# Nanobody variants against a YdhG-like domain-containing protein

The target is a YdhG-like domain-containing protein from Actinomycetota.

Target sequence: MGVVDDALAELPEADRECLQHVIEIARQLVPEATEGMSYGMPALKLDGKPLLGVVAAAKHLSVFPFSPEVVEAVAGRLAGFSLSKGTIRFTAEHPIPDDVVEDVVRLRQAEIRK

Starting nanobody, numbered sequentially along the chain: QVQLVETGGGLVQPGGSLRLSCTASGFTFIGYRMHWVRQAPGKGLEWLSSISYLGTVISYADSVKGRFTISRDNAKNTLYLQMNSLQPDDTAVYFCARENLTLSGVRTDYWGQGTQVTVSS

This is the structural model for those sequences.
Amino acid sequence: MGVVDDALAELPEADRECLQHVIEIARQLVPEATEGMSYGMPALKLDGKPLLGVVAAAKHLSVFPFSPEVVEAVAGRLAGFSLSKGTIRFTAEHPIPDDVVEDVVRLRQAEIRK
Amino acid sequence: QVQLVETGGGLVQPGGSLRLSCTASGFTFIGYRMHWVRQAPGKGLEWLSSISYLGTVISYADSVKGRFTISRDNAKNTLYLQMNSLQPDDTAVYFCARENLTLSGVRTDYWGQGTQVTVSS
């Protein structure tokens, strides 16, 4: 049990299941990733650097690949989502497509392992 | 060195089935989307199917939907194509191909040498 799992356990069921699904995709792609805090949020970390952070806010969920370049690379497949630098906002009712989550994680992993 | 090796081709009667395998080496297999592509005699390349890193997103060309099934086993570094209800028009060399995604775009960067499938009476 780590800080990511602890943060998700506190959420309402729909939000928890949605973010757990995102985290599970990331863990399957990068099984060596660890949990920690990065920039004040719970995150998966790789080689000491943040791989993917998660936030549940009052009206939305967010994932943070900690890279504006990664968000930009997938933005064309995220019509209907609210994006900002390094942030993808979504809801449990309108989740990020699985293939986009996979690409976000793989692109960020490649940045870290450069 | 990146290698993709297709096996499982052969001669089969119409209505038959074959299972193709593509064994990958020289790279981290789970890190790449994979494709099946074929080339019939005297024709160009025809894309058949793609599969995401974890196998969660799969696409098929209309010509093979319902008859062909793509899958991958990341523990064995192997891509599969189960082909059912084969018809003479499926006669072709079948290739597996690796898709590389970077911040600058996507391309198919490595191909196997192919395996022949012949559907004939």

All structures and outcomes here are computed predictions, not measurements, and real binding may differ.

## S52H and T102W

The first variant combines S52H and T102W, and predicted binding is reduced. In the starting nanobody, S52 in CDR2 hydrogen-bonds to target E102, while T102 in CDR3 only grazes target L107. The model cannot place the variant reliably. Either larger side chain might crowd the interface, and the starting design remains the current lead.

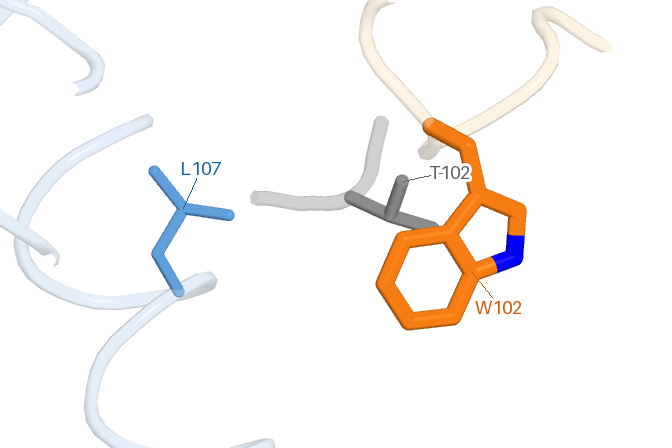
T102W overlaid on the earlier pose near target L107, with the old side chain gray, the new one orange and target residues blue. Dashes in these pictures mark polar contacts in a single prediction; only those that persist from model to model count as bonds in the text.

## L103G

With L103G, the nanobody is less likely to bind, by the model. This CDR3 leucine rests against target E69, V70, L107 and E111, and no dependable pose emerges without it. Glycine probably gives up useful hydrophobic packing and may also loosen the loop.

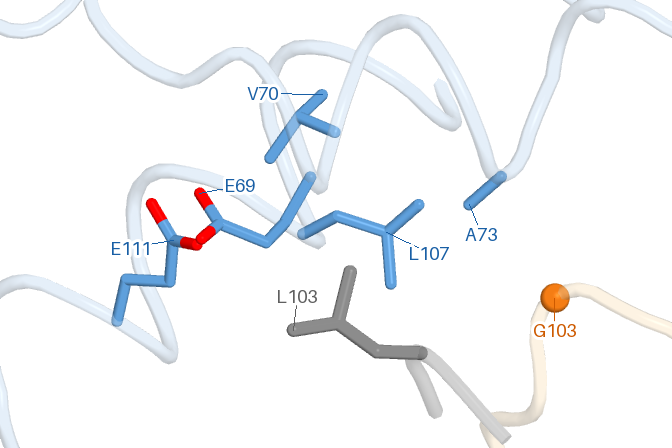
L103G overlaid on the earlier pose, with target E69, V70, A73, L107 and E111.

## L54I

L54I in CDR2 leaves predicted binding essentially unchanged. Leucine touches target I25, Q28, L29 and E102, whereas isoleucine keeps only Q28 and L29, and binder L103 loses target E111. Gains elsewhere may compensate: binder R33 hydrogen-bonds to the backbone of target D99, and binder T56 meets target D98. The current lead keeps L54.

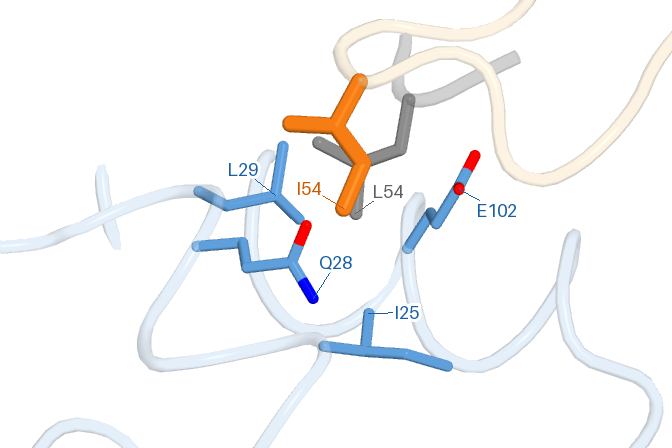
L54I beside target I25, Q28, L29 and E102.

## T56A and L101D

Pairing T56A with L101D is expected to reduce affinity. Binder T56 hydrogen-bonds to target E102, and binder L101 lies against target D103 and L107. The variant's pose is uncertain. Alanine removes a hydroxyl and aspartate could bring negative charge near target D103, so either mutation may be responsible.

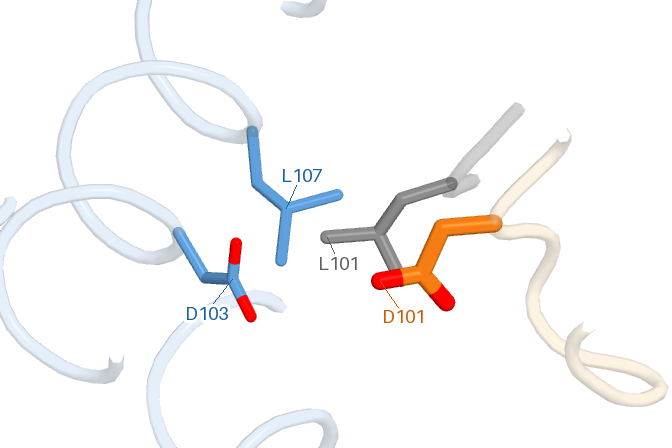
L101D overlaid on the earlier pose, with target D103 and L107.

## G31Q

G31Q in CDR1 improves predicted binding. Glycine hardly reaches target R106, but glutamine has a side chain to lay against it. That added contact appears to outweigh the loss of packing between binder L103 and target E111, and this variant becomes the current lead.

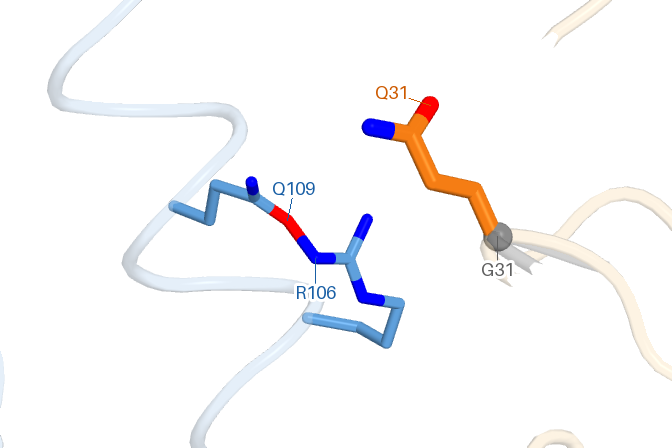
G31Q with target R106 and Q109.

## T102M

The calculation strongly disfavors T102M. The binder's threonine makes only glancing contact with target L107, yet methionine leaves the model without a convincing complex. The contacts do not explain so large an effect, though space may be limited here.

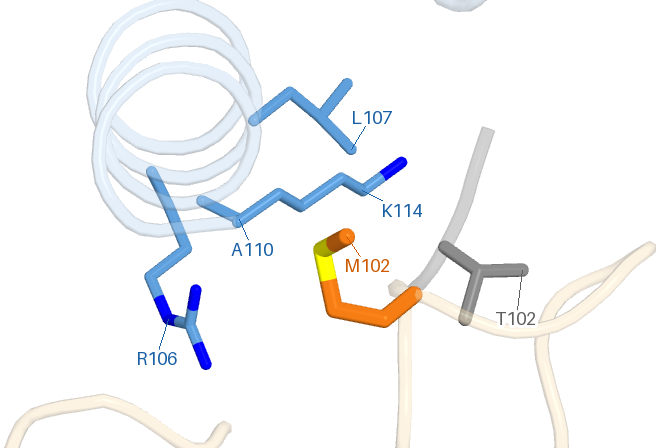
T102M near target R106, L107, A110 and K114.

## Y53F and V57T

Together, Y53F and V57T are expected to enhance affinity. Phenylalanine gives up tyrosine's hydrogen bond to target D103 but sits against target L29, E102, D103 and R106. Threonine keeps valine's contact with target D99. The backbones of binder F53 and L54 now hydrogen-bond to target E102, and binder Q31 gains a hydrogen bond to target R106. CDR2 may be seating more closely, although neither mutation can be credited alone. Both join the current lead.

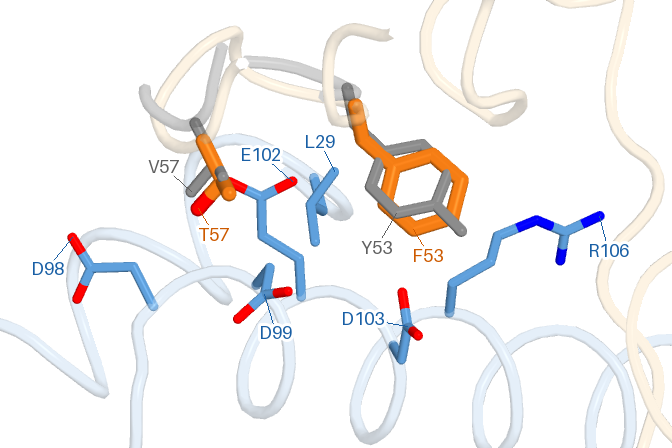
Y53F and V57T with target L29, D98, D99, E102, D103 and R106.

## Q31D and F53Y

Predicted binding falls when Q31D is combined with the reversion F53Y. Aspartate trades glutamine's hydrogen bonds to target R106 for a salt bridge. Tyrosine regains its bond to target D103, but the backbones of binder residues 53 and 54 lose theirs to target E102. The new polar contacts seem not to repay those losses.

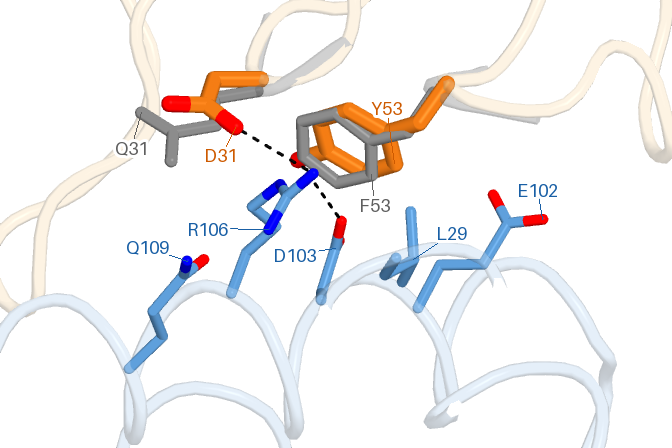
Q31D and F53Y with target L29, E102, D103, R106 and Q109.

## Q31G

The reversion Q31G makes the current lead much less likely to bind, by the model. Glutamine lies along target R106 and hydrogen-bonds to it through both backbone and side chain, while glycine scarcely contacts it. No other contacts change, suggesting that this pairing matters in its own right.

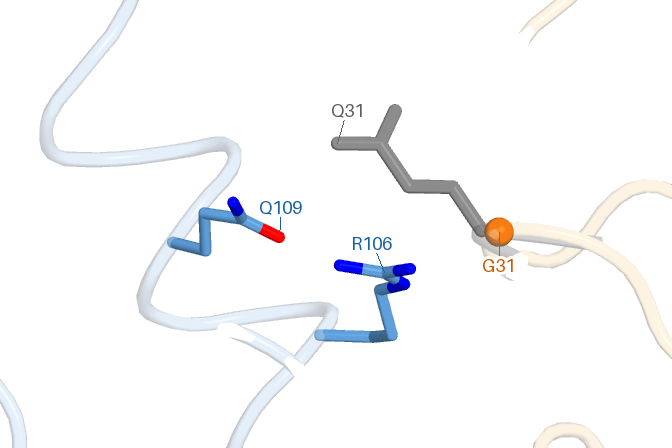
Q31G with target R106 and Q109.

## I30T and L54H

A variant carrying I30T and L54H has sharply reduced predicted binding. Threonine loses isoleucine's contact with target L29. Histidine touches target Q28 and bonds to its backbone, but abandons target I25, L29 and E102. Binder Q31 and F53 also lose hydrogen bonds, while binder R33 gains a salt bridge to target E102. Both mutations take nonpolar contact away from target L29, a plausible shared cost.

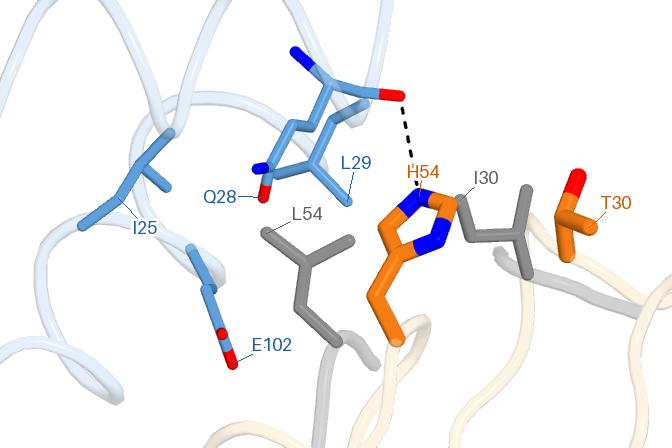
I30T and L54H beside target I25, Q28, L29 and E102.

## L101Y

L101Y is expected to reduce affinity greatly. Leucine fits against target D103 and L107, whereas the tyrosine variant has no trustworthy pose. A long, rigid ring may not fit where the smaller aliphatic side chain does.

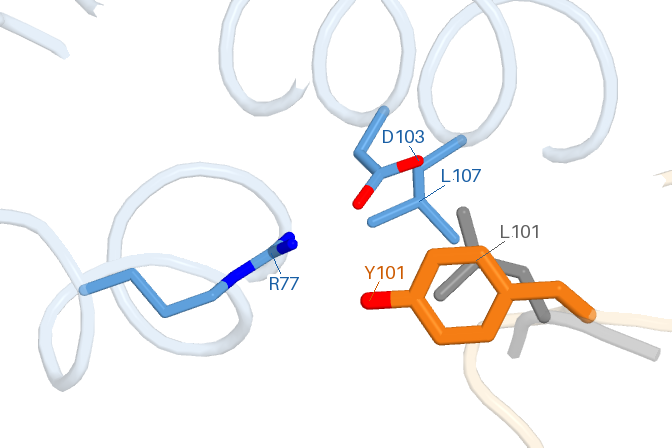
L101Y near target R77, D103 and L107.

## L54V

L54V is favored by the calculation. Valine no longer reaches target I25, but keeps its contacts with target Q28, L29 and E102, including the backbone hydrogen bond. Binder T56 now settles against target I25 and E102 and adds its own backbone bond to E102. The shorter side chain may let the loop draw closer in a way that isoleucine does not. V54 enters the current lead.

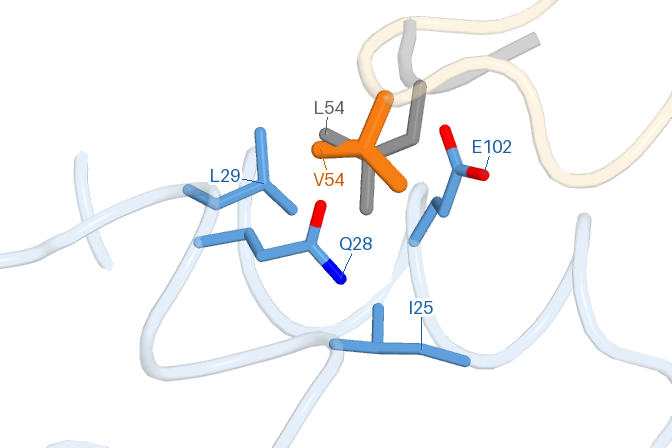
L54V beside target I25, Q28, L29 and E102.

## F53I

With F53I, predicted binding drops steeply. Isoleucine retains most of phenylalanine's contacts but loses target D103. CDR1 changes too: binder I30 leaves target L29, and binder Q31 gains contact with that leucine while losing its hydrogen bonds to target R106. A new salt bridge from binder R33 to target E102 does not appear to compensate. The aromatic ring may help position both loops.

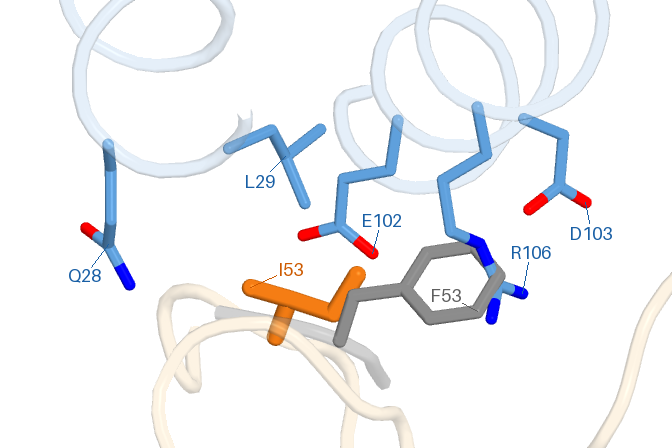
F53I among target Q28, L29, E102, D103 and R106.

## S52D

By the model, S52D makes binding far less likely. Serine hydrogen-bonds to target E102, and with aspartate the nanobody cannot be placed with confidence. Replacing a hydrogen bond donor with a carboxylate probably creates repulsion on this acidic surface.

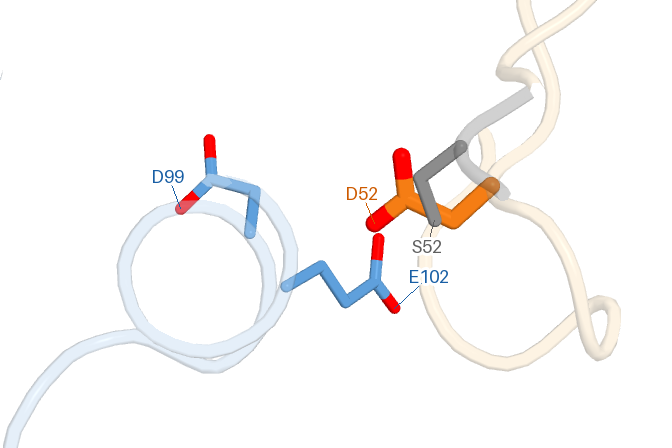
S52D near target D99 and E102.

## S52M and L103F

The combination of S52M and L103F is heavily disfavored by the calculation. Methionine lacks the hydroxyl that bonds to target E102, and phenylalanine adds bulk where leucine meets target E69, V70 and L107. No reliable pose is found, and the two effects cannot be separated.

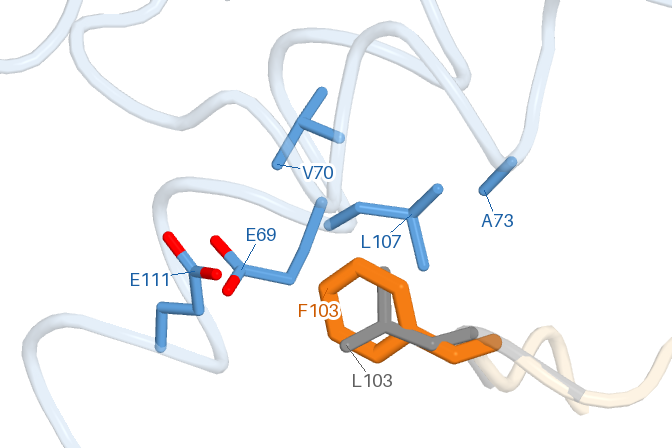
L103F with target E69, V70, A73, L107 and E111.

## R33K and V106S

Predicted binding improves with R33K and V106S. Like arginine, the CDR1 lysine forms a salt bridge to target D103 while lying near the positively charged target R77. Binder residue 106 has no lasting target contact before or after. Binder L103 regains target E111, but the contacts at the mutated sites do not explain the gain. The current lead takes both mutations.

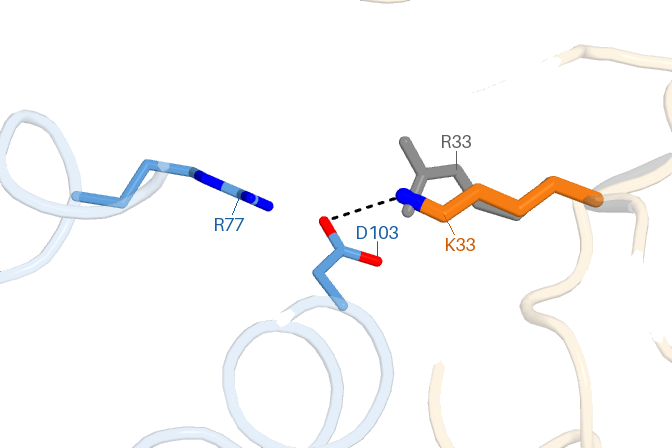
R33K with target R77 and D103.

## I30R and F53E

Introducing I30R and F53E is expected to reduce affinity substantially. Arginine swaps packing against target L29 for a bond to its backbone and contact with target P31. Glutamate loses the ring's packing against target D103 and R106 and sits close to the acidic target E102 and D103, where repulsion is likely. Binder Y32 and L101 gain bonds to target R106, but binder Q31 loosens its hold there and binder T56 loses its backbone bond to target E102. Neither mutation is kept.

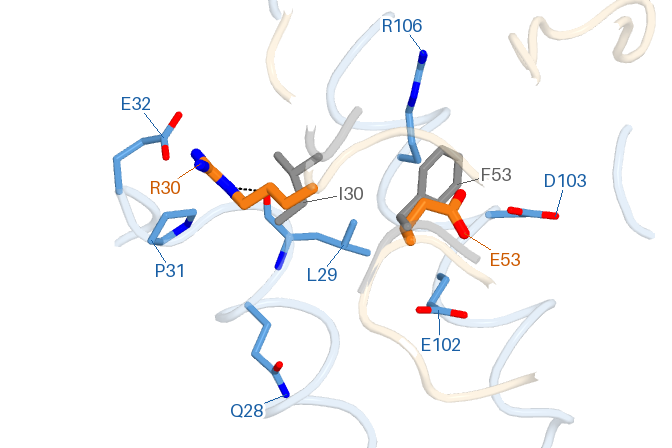
I30R and F53E with target residues including L29, P31, E102, D103 and R106.

## The final design and what the target wants

The best variant overall carries G31Q, R33K, Y53F, L54V, V57T and V106S. Its predicted binding is much improved over the start, and its interface is modelled with confidence.

Final sequence: QVQLVETGGGLVQPGGSLRLSCTASGFTFIQYKMHWVRQAPGKGLEWLSSISFVGTTISYADSVKGRFTISRDNAKNTLYLQMNSLQPDDTAVYFCARENLTLSGSRTDYWGQGTQVTVSS

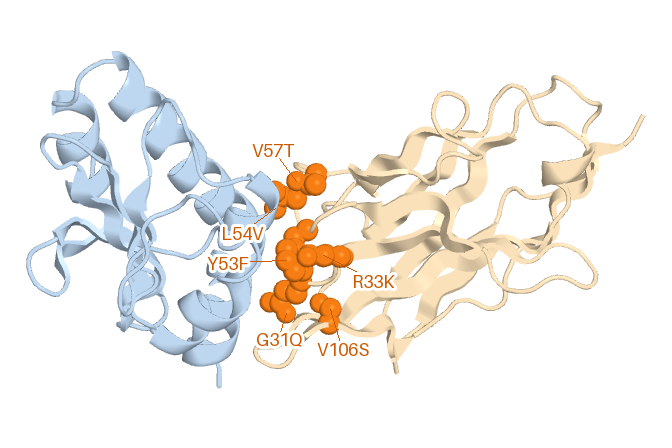
The final complex, with the target pale blue, the nanobody pale orange and side chains that differ from the start as orange spheres.

The predictions favor a binder that surrounds the helical target residues E102, D103 and R106 with polar partners. On the nanobody, that means small hydroxyl side chains at 52 and 56 and CDR2 backbone bonds for target E102, a positive charge at 33 for target D103, and glutamine at 31 for target R106. Binder T57 adds packing and a hydrogen bond to the backbone of target D99.

Around these contacts, the model prefers nonpolar side chains of closely matched size. Binder I30, an aromatic F53 and a compact V54 cover target L29, while binder leucines 101 and 103 cover target L107 and its surroundings.

The calculations argue against glycine at binder positions 31 or 103, extra bulk at 101 or 102, an acid at 52, and losing the ring at 53. Acids at 53 or 101 and polar replacements at 30 or 54 also look unfavorable, though that evidence comes only from paired mutations. Several disfavored variants gain a salt bridge or hydrogen bond, so a new contact is best weighed against what it displaces.